Client: The target is the Mth938-like domain-containing protein from Thiotrichaceae.

Target sequence: MKFSEEPTGKYFHLQSYGDGWIQVNQRRIERGFIISADTLSENWEPQLYADLKPEHLTEVFALHTELILIGTGKNQQLPAKDIHKTLIQNQIGFEFMTTDAACRTYNVLLSESRNVAAILFPE

Starting nanobody, numbered sequentially: DVQLVESGGGLVQPGGSLRLSCAASGDINSKSVLGWYRQAPGKQRELVATILPSGGTIYADSVKGRFTISRDNAKNTVYLQMNSLRPEDTAVYYCNALTLTSWGRLEAYWGQGTLVTVSS

Backbone model:
């Protein structure tokens, strides 16, 4: 049996997670990052949820997904007012949740071939 | 005020190479998303390549492995190295920038375009 990959098609999968880390394919990420089916942005500037600023959202807006999931860490946190304003003004669907919930939701939506991105803070 | 100025287009034989450049000015900075789109006659404008602030890159399937996008934040310039060119790559190529205004709105800016013709 031969496996073939699409010419565009490295798919990024959330394989596991724990306190302070998320496993993506063969790498463990211990900081804020962005993921979609074909994009992994781990050199993204914010390392912790508290570091997130509106200017950082250009990275995820550029993915043109129908929905952005934001995993805020161990506990669900509301966005800062400027983050919320930025998301609303650009008319992109978004959901804030705990990081473990975001990982599970992302994997379900990805398995359904939905056009989704996730901003994940493993803290 | 934002300006995007493309250069490097021209006529090239199949299998040849070109390098496109786009100099950005105004409010375009290292937090902006830069990219290249193209429009062939009778077709809709399509994404060719995007480079993210993190340095991540996104390519259209039709150019993957042949084209390389890069950016130089010190010169505020984005490049498209196009190798192994084919007649179907013939199009007007547009530089694109996405940046967040001080009001929080994502704005797209476009260059005037540079023509690439791949023909024997």
């Amino acid at each position: 049996m031969k496996f073939s990959e699409e010419p565009t098609g490295k798919y990024f999968h959330l394989q596991s997670y724990g306190d302070g880390w998320i496993q993506v394919n063969q790498r463990r990420i211990e900081r804020g990052f962005i993921i979609s089916a074909d994009t992994l942005s781990e050199n993204w500037e914010p390392q912790l949820y508290a570091d997130l600023k509106p200017e950082h959202l250009t990275e995820v807006f550029a993915l043109h997904t129908e929905l952005i999931l934001i995993g805020t860490g161990k506990n669900q946190q509301l966005p800062a007012k400027d983050i919320h304003k930025t998301l609303i003004q650009n008319q992109i669907g978004f959901e804030f949740m705990t990081t473990d919930a975001a990982c599970r939701t992302y994997n379900v939506l990805l398995s359904e071939s939905r056009n989704v991105a996730a901003i994940l803070f493993p803290e | 005020d934002v300006q995007l100025v493309e250069s490097g287009g021209g006529l090239v034989q199949p299998g040849g190479s070109l390098r496109l450049s786009c100099a950005a000015s105004g409010d375009i900075n290292s937090k902006s998303v830069l990219g290249w789109y193209r429009q062939a006659p009778g077709k809709q404008r399509e994404l060719v390549a995007t480079i993210l602030p993190s340095g991540g890159t996104i390519y259209a399937d039709s150019v993957k492995g042949r084209f390389t996008i890069s950016r130089d934040n010190a010169k505020n310039t984005v490049y498209l190295q196009m190798n192994s060119l084919r007649p179907e790559d013939t199009a007007v190529y547009y530089c694109n920038a996405l940046t967040l205004t001080s009001w929080g709105r994502l704005e797209a800016y476009w260059g005037q375009g540079t023509l690439v013709t791949v023909s024997s």

Consultant: Every structure and every effect on binding here is computed, not measured.

Client: What does L to R at position 52 do?

Consultant: It ranks worse. In the binder's CDR2, L52 rests against target E59. Arginine adds a salt bridge there, but binder K31 loses its backbone hydrogen bond to target T58. Pairing charges evidently isn't enough.

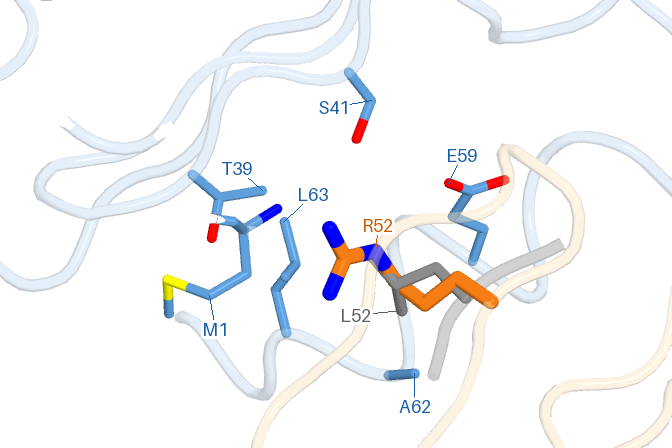
L to R at position 52 near target E59, with the old side chain gray, the new one orange and target residues blue. Here and below, any dashes link polar atoms that lie close in one sampled model; the description keeps to bonds found in a majority of the models.

Client: And I to N at position 58?

Consultant: Computed binding goes down. This CDR2 isoleucine only grazes target T39 and L63, and asparagine makes no lasting contact. Binder K31's backbone bond also goes. Even a marginal hydrophobic contact may be useful.

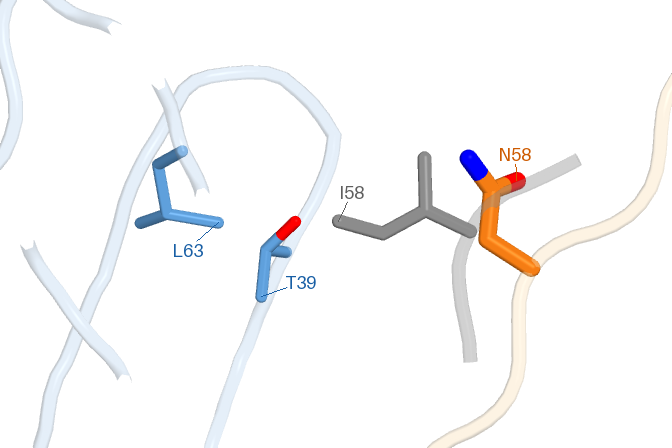
I to N at position 58, with target T39 and L63.

Client: What about L to F at position 52?

Consultant: The score is about level. The ring keeps target E59 and reaches L63, while binder L100 gains target F61. Losing binder K31's backbone bond may offset that, so the starting design remains the best design so far.

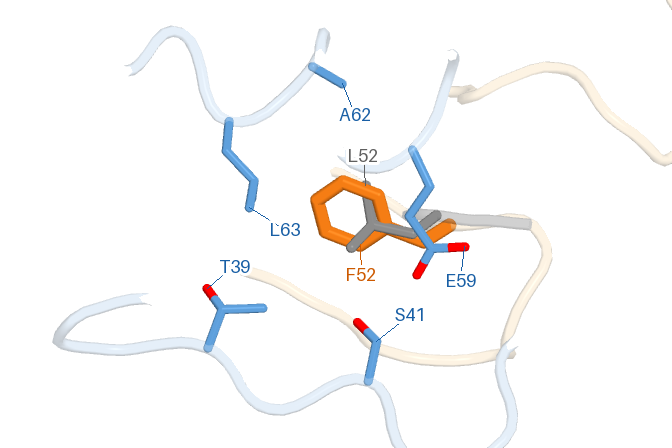
L to F at position 52, with target E59 and L63.

Client: How does V to N at position 33 fare?

Consultant: It underperforms badly in silico. This CDR1 valine sits against target T58 and A62, and asparagine yields no reliable bound arrangement. A polar amide probably suits that small, largely nonpolar patch poorly.

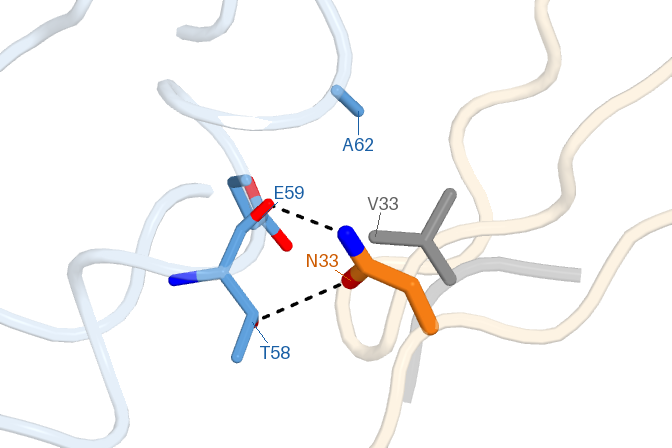
V to N at position 33, with target T58 and A62.

Client: P to H at position 53?

Consultant: That is inferior by the score. The CDR2 proline leans on target E59, whereas histidine hydrogen-bonds to it through the backbone. Binder V33, S54 and L100 gain contacts, but K31's backbone bond disappears. Proline's rigidity may matter more than those gains.

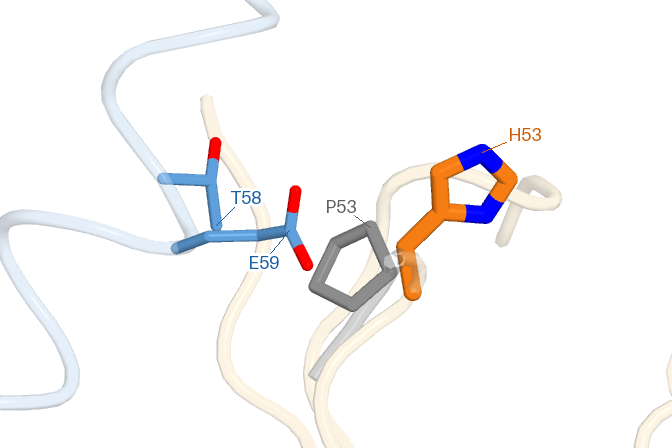
P to H at position 53, with target T58 and E59.

Client: What happens with S to Y at position 54?

Consultant: Computed binding drops sharply. This CDR2 serine touches target N43 and hydrogen-bonds to E59 through both side chain and backbone. The tyrosine variant can't be placed with confidence, perhaps because the ring is too large.

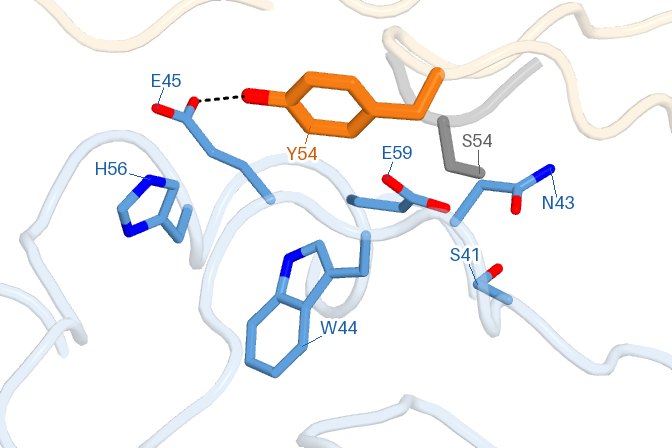
S to Y at position 54, with target N43 and E59.

Client: And P to A at position 53?

Consultant: It ranks far worse. Alanine scarcely reaches target E59, and binder K31's backbone bond is lost, although binder R105 gains a hydrogen bond to target Q89's backbone. Smallness alone doesn't seem to replace proline's ring.

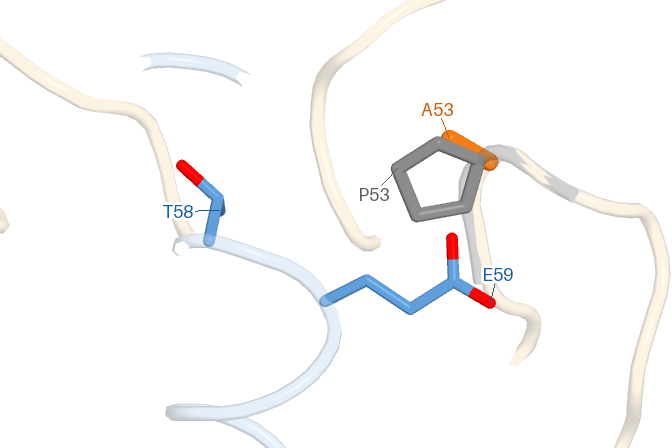
P to A at position 53, with target T58 and E59.

Client: What of S to H at position 54?

Consultant: It is far inferior by the score. No dependable complex emerges to replace serine's bonds to target E59. As with tyrosine, a ring that can hydrogen-bond seems a poor substitute for a compact hydroxyl.

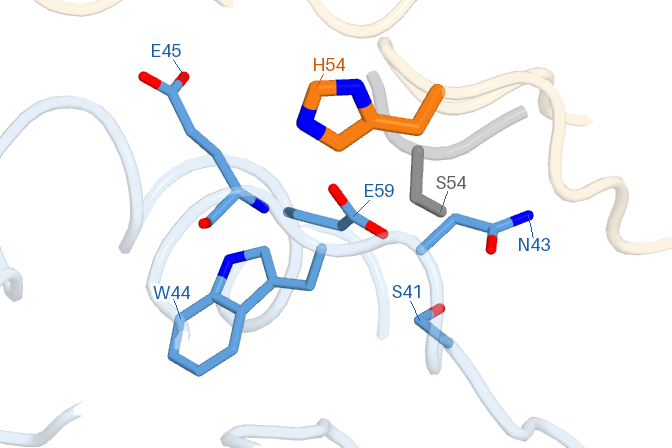
S to H at position 54, with target N43 and E59.

Client: P to R at position 53?

Consultant: This underperforms heavily in silico. Arginine keeps contact with target E59 and bonds to E55's backbone, and binder S54 and I58 gain contacts. But binder K31 loses its hold on target E45, E55 and T58, suggesting that CDR2 gains at CDR1's expense.

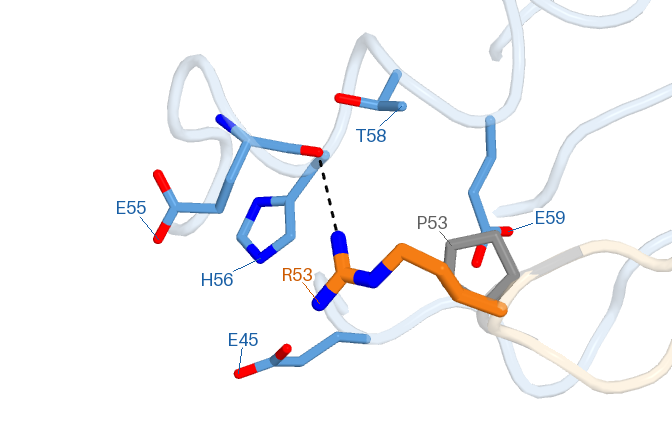
P to R at position 53, with target E45, E55 and E59.

Client: How about G to I at position 104?

Consultant: Computed binding is essentially unchanged. The CDR3 glycine offers only a backbone hydrogen bond to target N90. Isoleucine keeps it and meets target K85 and Q89, but binder L98 leaves target A62 and binder L100 leaves target P54, plausibly cancelling the gain.

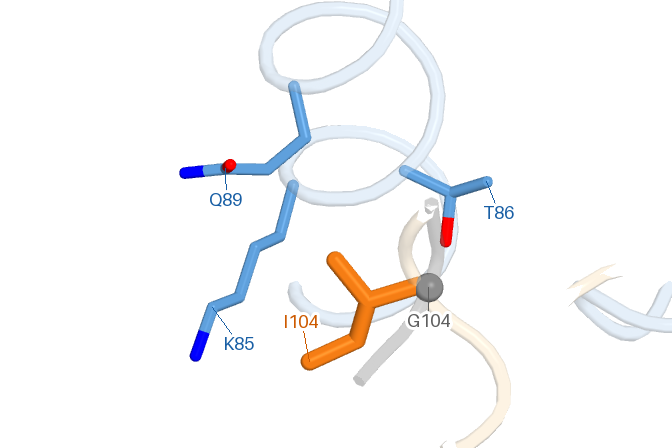
G to I at position 104, with target K85 and Q89.

Client: And G to L at position 104?

Consultant: It outperforms the starting design in silico and becomes the best design so far. Leucine lies against target P54, D82 and K85, and its backbone bonds to Q89 as well as N90. Branching farther from the backbone than isoleucine may let it fit without dislodging its neighbors.

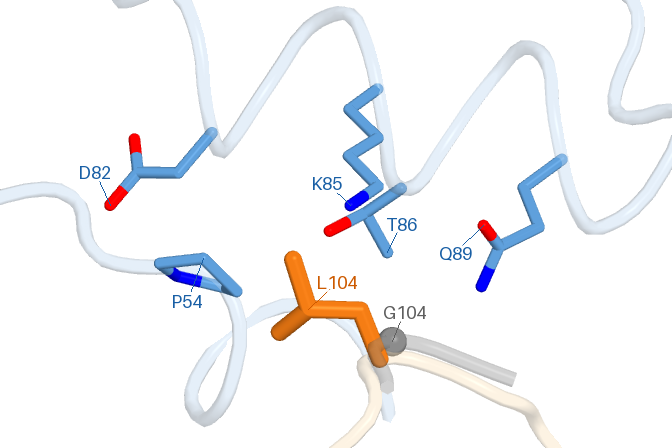
G to L at position 104, with target P54, D82, K85 and Q89.

Client: With L104 carried forward, what does V to Y at position 33 do?

Consultant: It ranks much worse, with no trustworthy placement on the target. Valine's spot against target T58 and A62 probably has no room for tyrosine. Together with asparagine, this argues for something small and nonpolar.

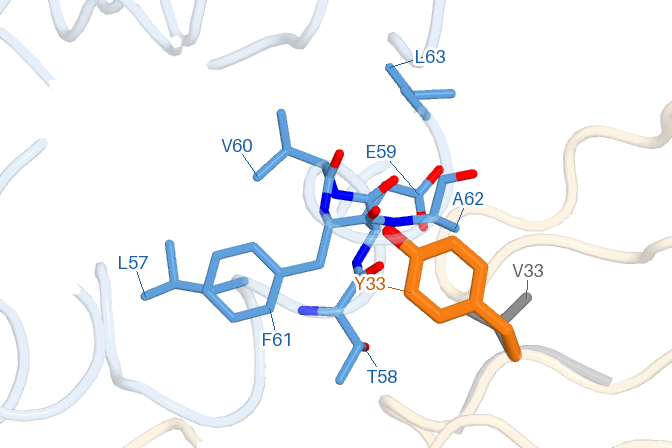
V to Y at position 33, laid onto the earlier design's pose, with target T58 and A62.

Client: L to Y at position 52?

Consultant: Computed binding falls. Tyrosine touches target E59 as leucine does, without phenylalanine's L63 contact. Binder L98 gains target T58 while binder K31 loses its bond there. That loss also accompanies the neutral phenylalanine step, so it can't be the whole explanation.

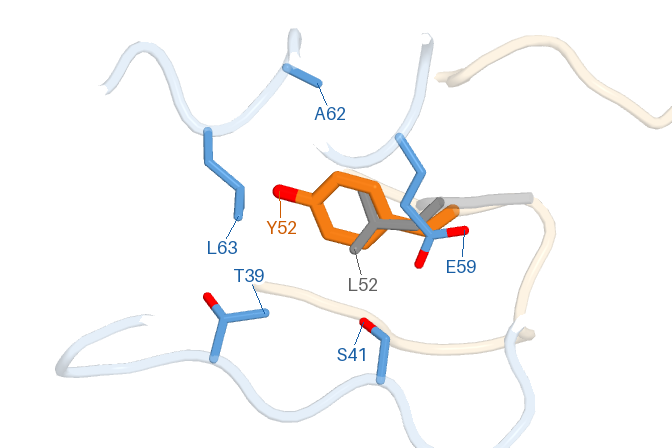
L to Y at position 52, with target E59 and L63.

Client: What about L to F at position 106?

Consultant: It ties, roughly, with the best design so far. This CDR3 leucine contacts target F61 and N90. Phenylalanine adds L57, T58 and T86, and binder L98 gains target T58, but binder L100 gives up target T86 and binder K31's backbone bond goes. The ring seems mostly to redistribute contacts.

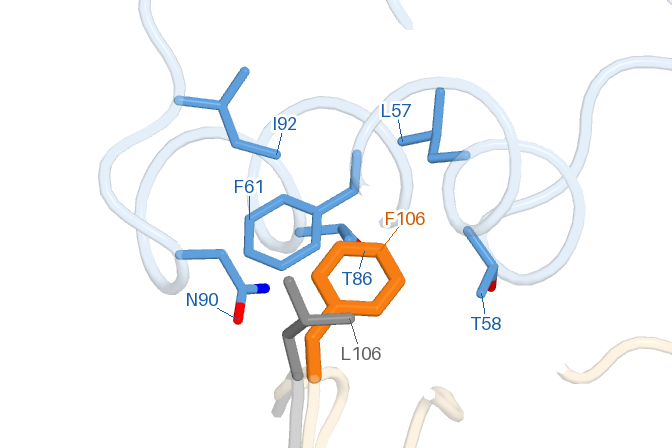
L to F at position 106, with target L57, T58, F61, T86 and N90.

Client: And L to H at position 100?

Consultant: It underperforms by a wide margin in silico. This CDR3 leucine nestles against target P54 and T86, and histidine leaves the complex uncertain. The site likely prefers an aliphatic chain to a polar ring.

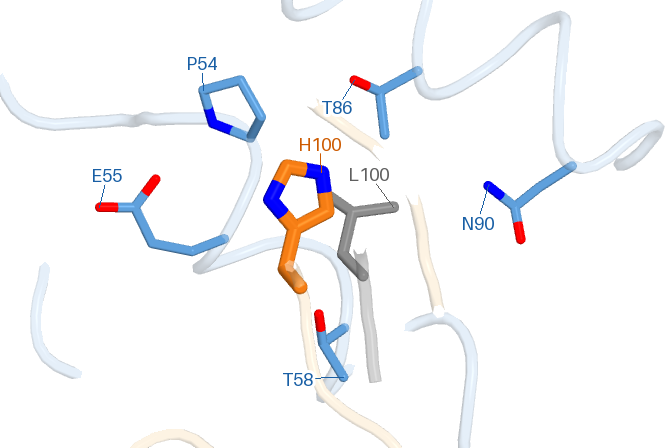
L to H at position 100, with target P54 and T86.

Client: How does K to Y at position 31 fare?

Consultant: It is superior by the score and joins L104 in the best design so far. In CDR1, lysine's salt bridge to target E45 becomes a hydrogen bond. Tyrosine keeps the E55 contact and the backbone bond to T58, and also lies against E45 and H56. Broader packing apparently outweighs the lost charge.

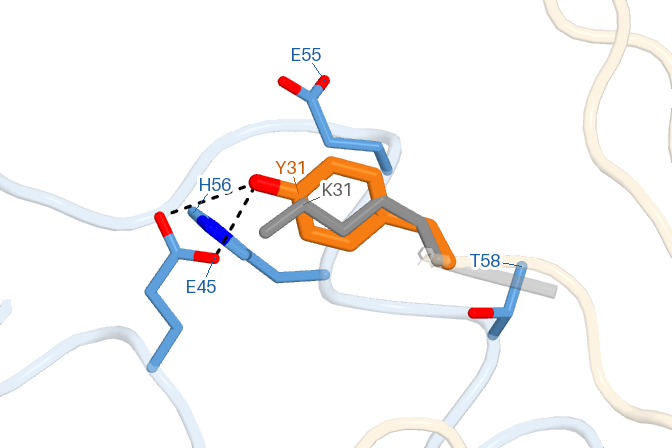
K to Y at position 31, with target E45, E55, H56 and T58.

Client: R to H at position 105?

Consultant: The ranking hardly moves, so R105 stays. This CDR3 arginine just brushes target Q89 and N90. Histidine settles against Q89 without evident benefit, suggesting a peripheral position.

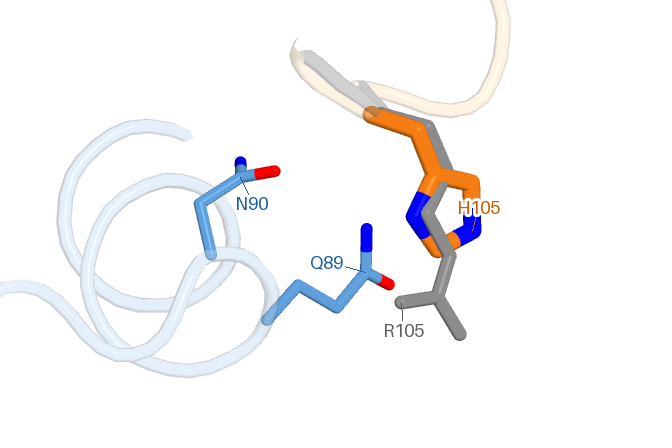
R to H at position 105, with target Q89 and N90.

Client: Which design is best overall?

Consultant: The one with G to L at position 104 and K to Y at position 31. It ranks far better than the start, with a confidently predicted interface.

Final sequence: DVQLVESGGGLVQPGGSLRLSCAASGDINSYSVLGWYRQAPGKQRELVATILPSGGTIYADSVKGRFTISRDNAKNTVYLQMNSLRPEDTAVYYCNALTLTSWLRLEAYWGQGTLVTVSS

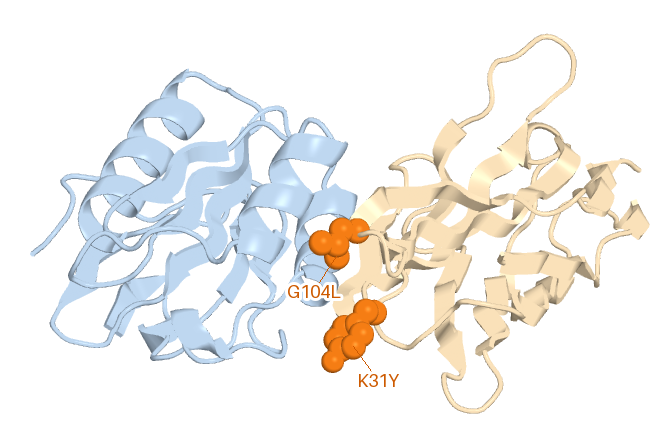
The final complex, with the target pale blue, the binder pale orange and the side chains changed at positions 31 and 104 as orange spheres.

Client: So what does this target want from a binder?

Consultant: The predictions favor close packing on its helices, supported by hydrogen bonds. In CDR1, they favor tyrosine at 31, against target E45, E55 and H56, and small, nonpolar valine at 33, against T58 and A62. In CDR2, leucine or phenylalanine at 52, proline at 53 and compact serine at 54 surround target E59, with isoleucine at 58 nearby.

In CDR3, they favor leucine at 100 against target P54 and T86, leucine at 104 against P54, D82 and K85, and leucine or phenylalanine at 106 against F61 and N90, with backbone bonds to Q89 and N90 preserved.

They disfavor polar or bulky replacements at 33, rings at 54, histidine at 100, replacing proline at 53, and arginine at 52 or 53, despite the acidic surface. New contacts tend not to pay when they cost existing ones.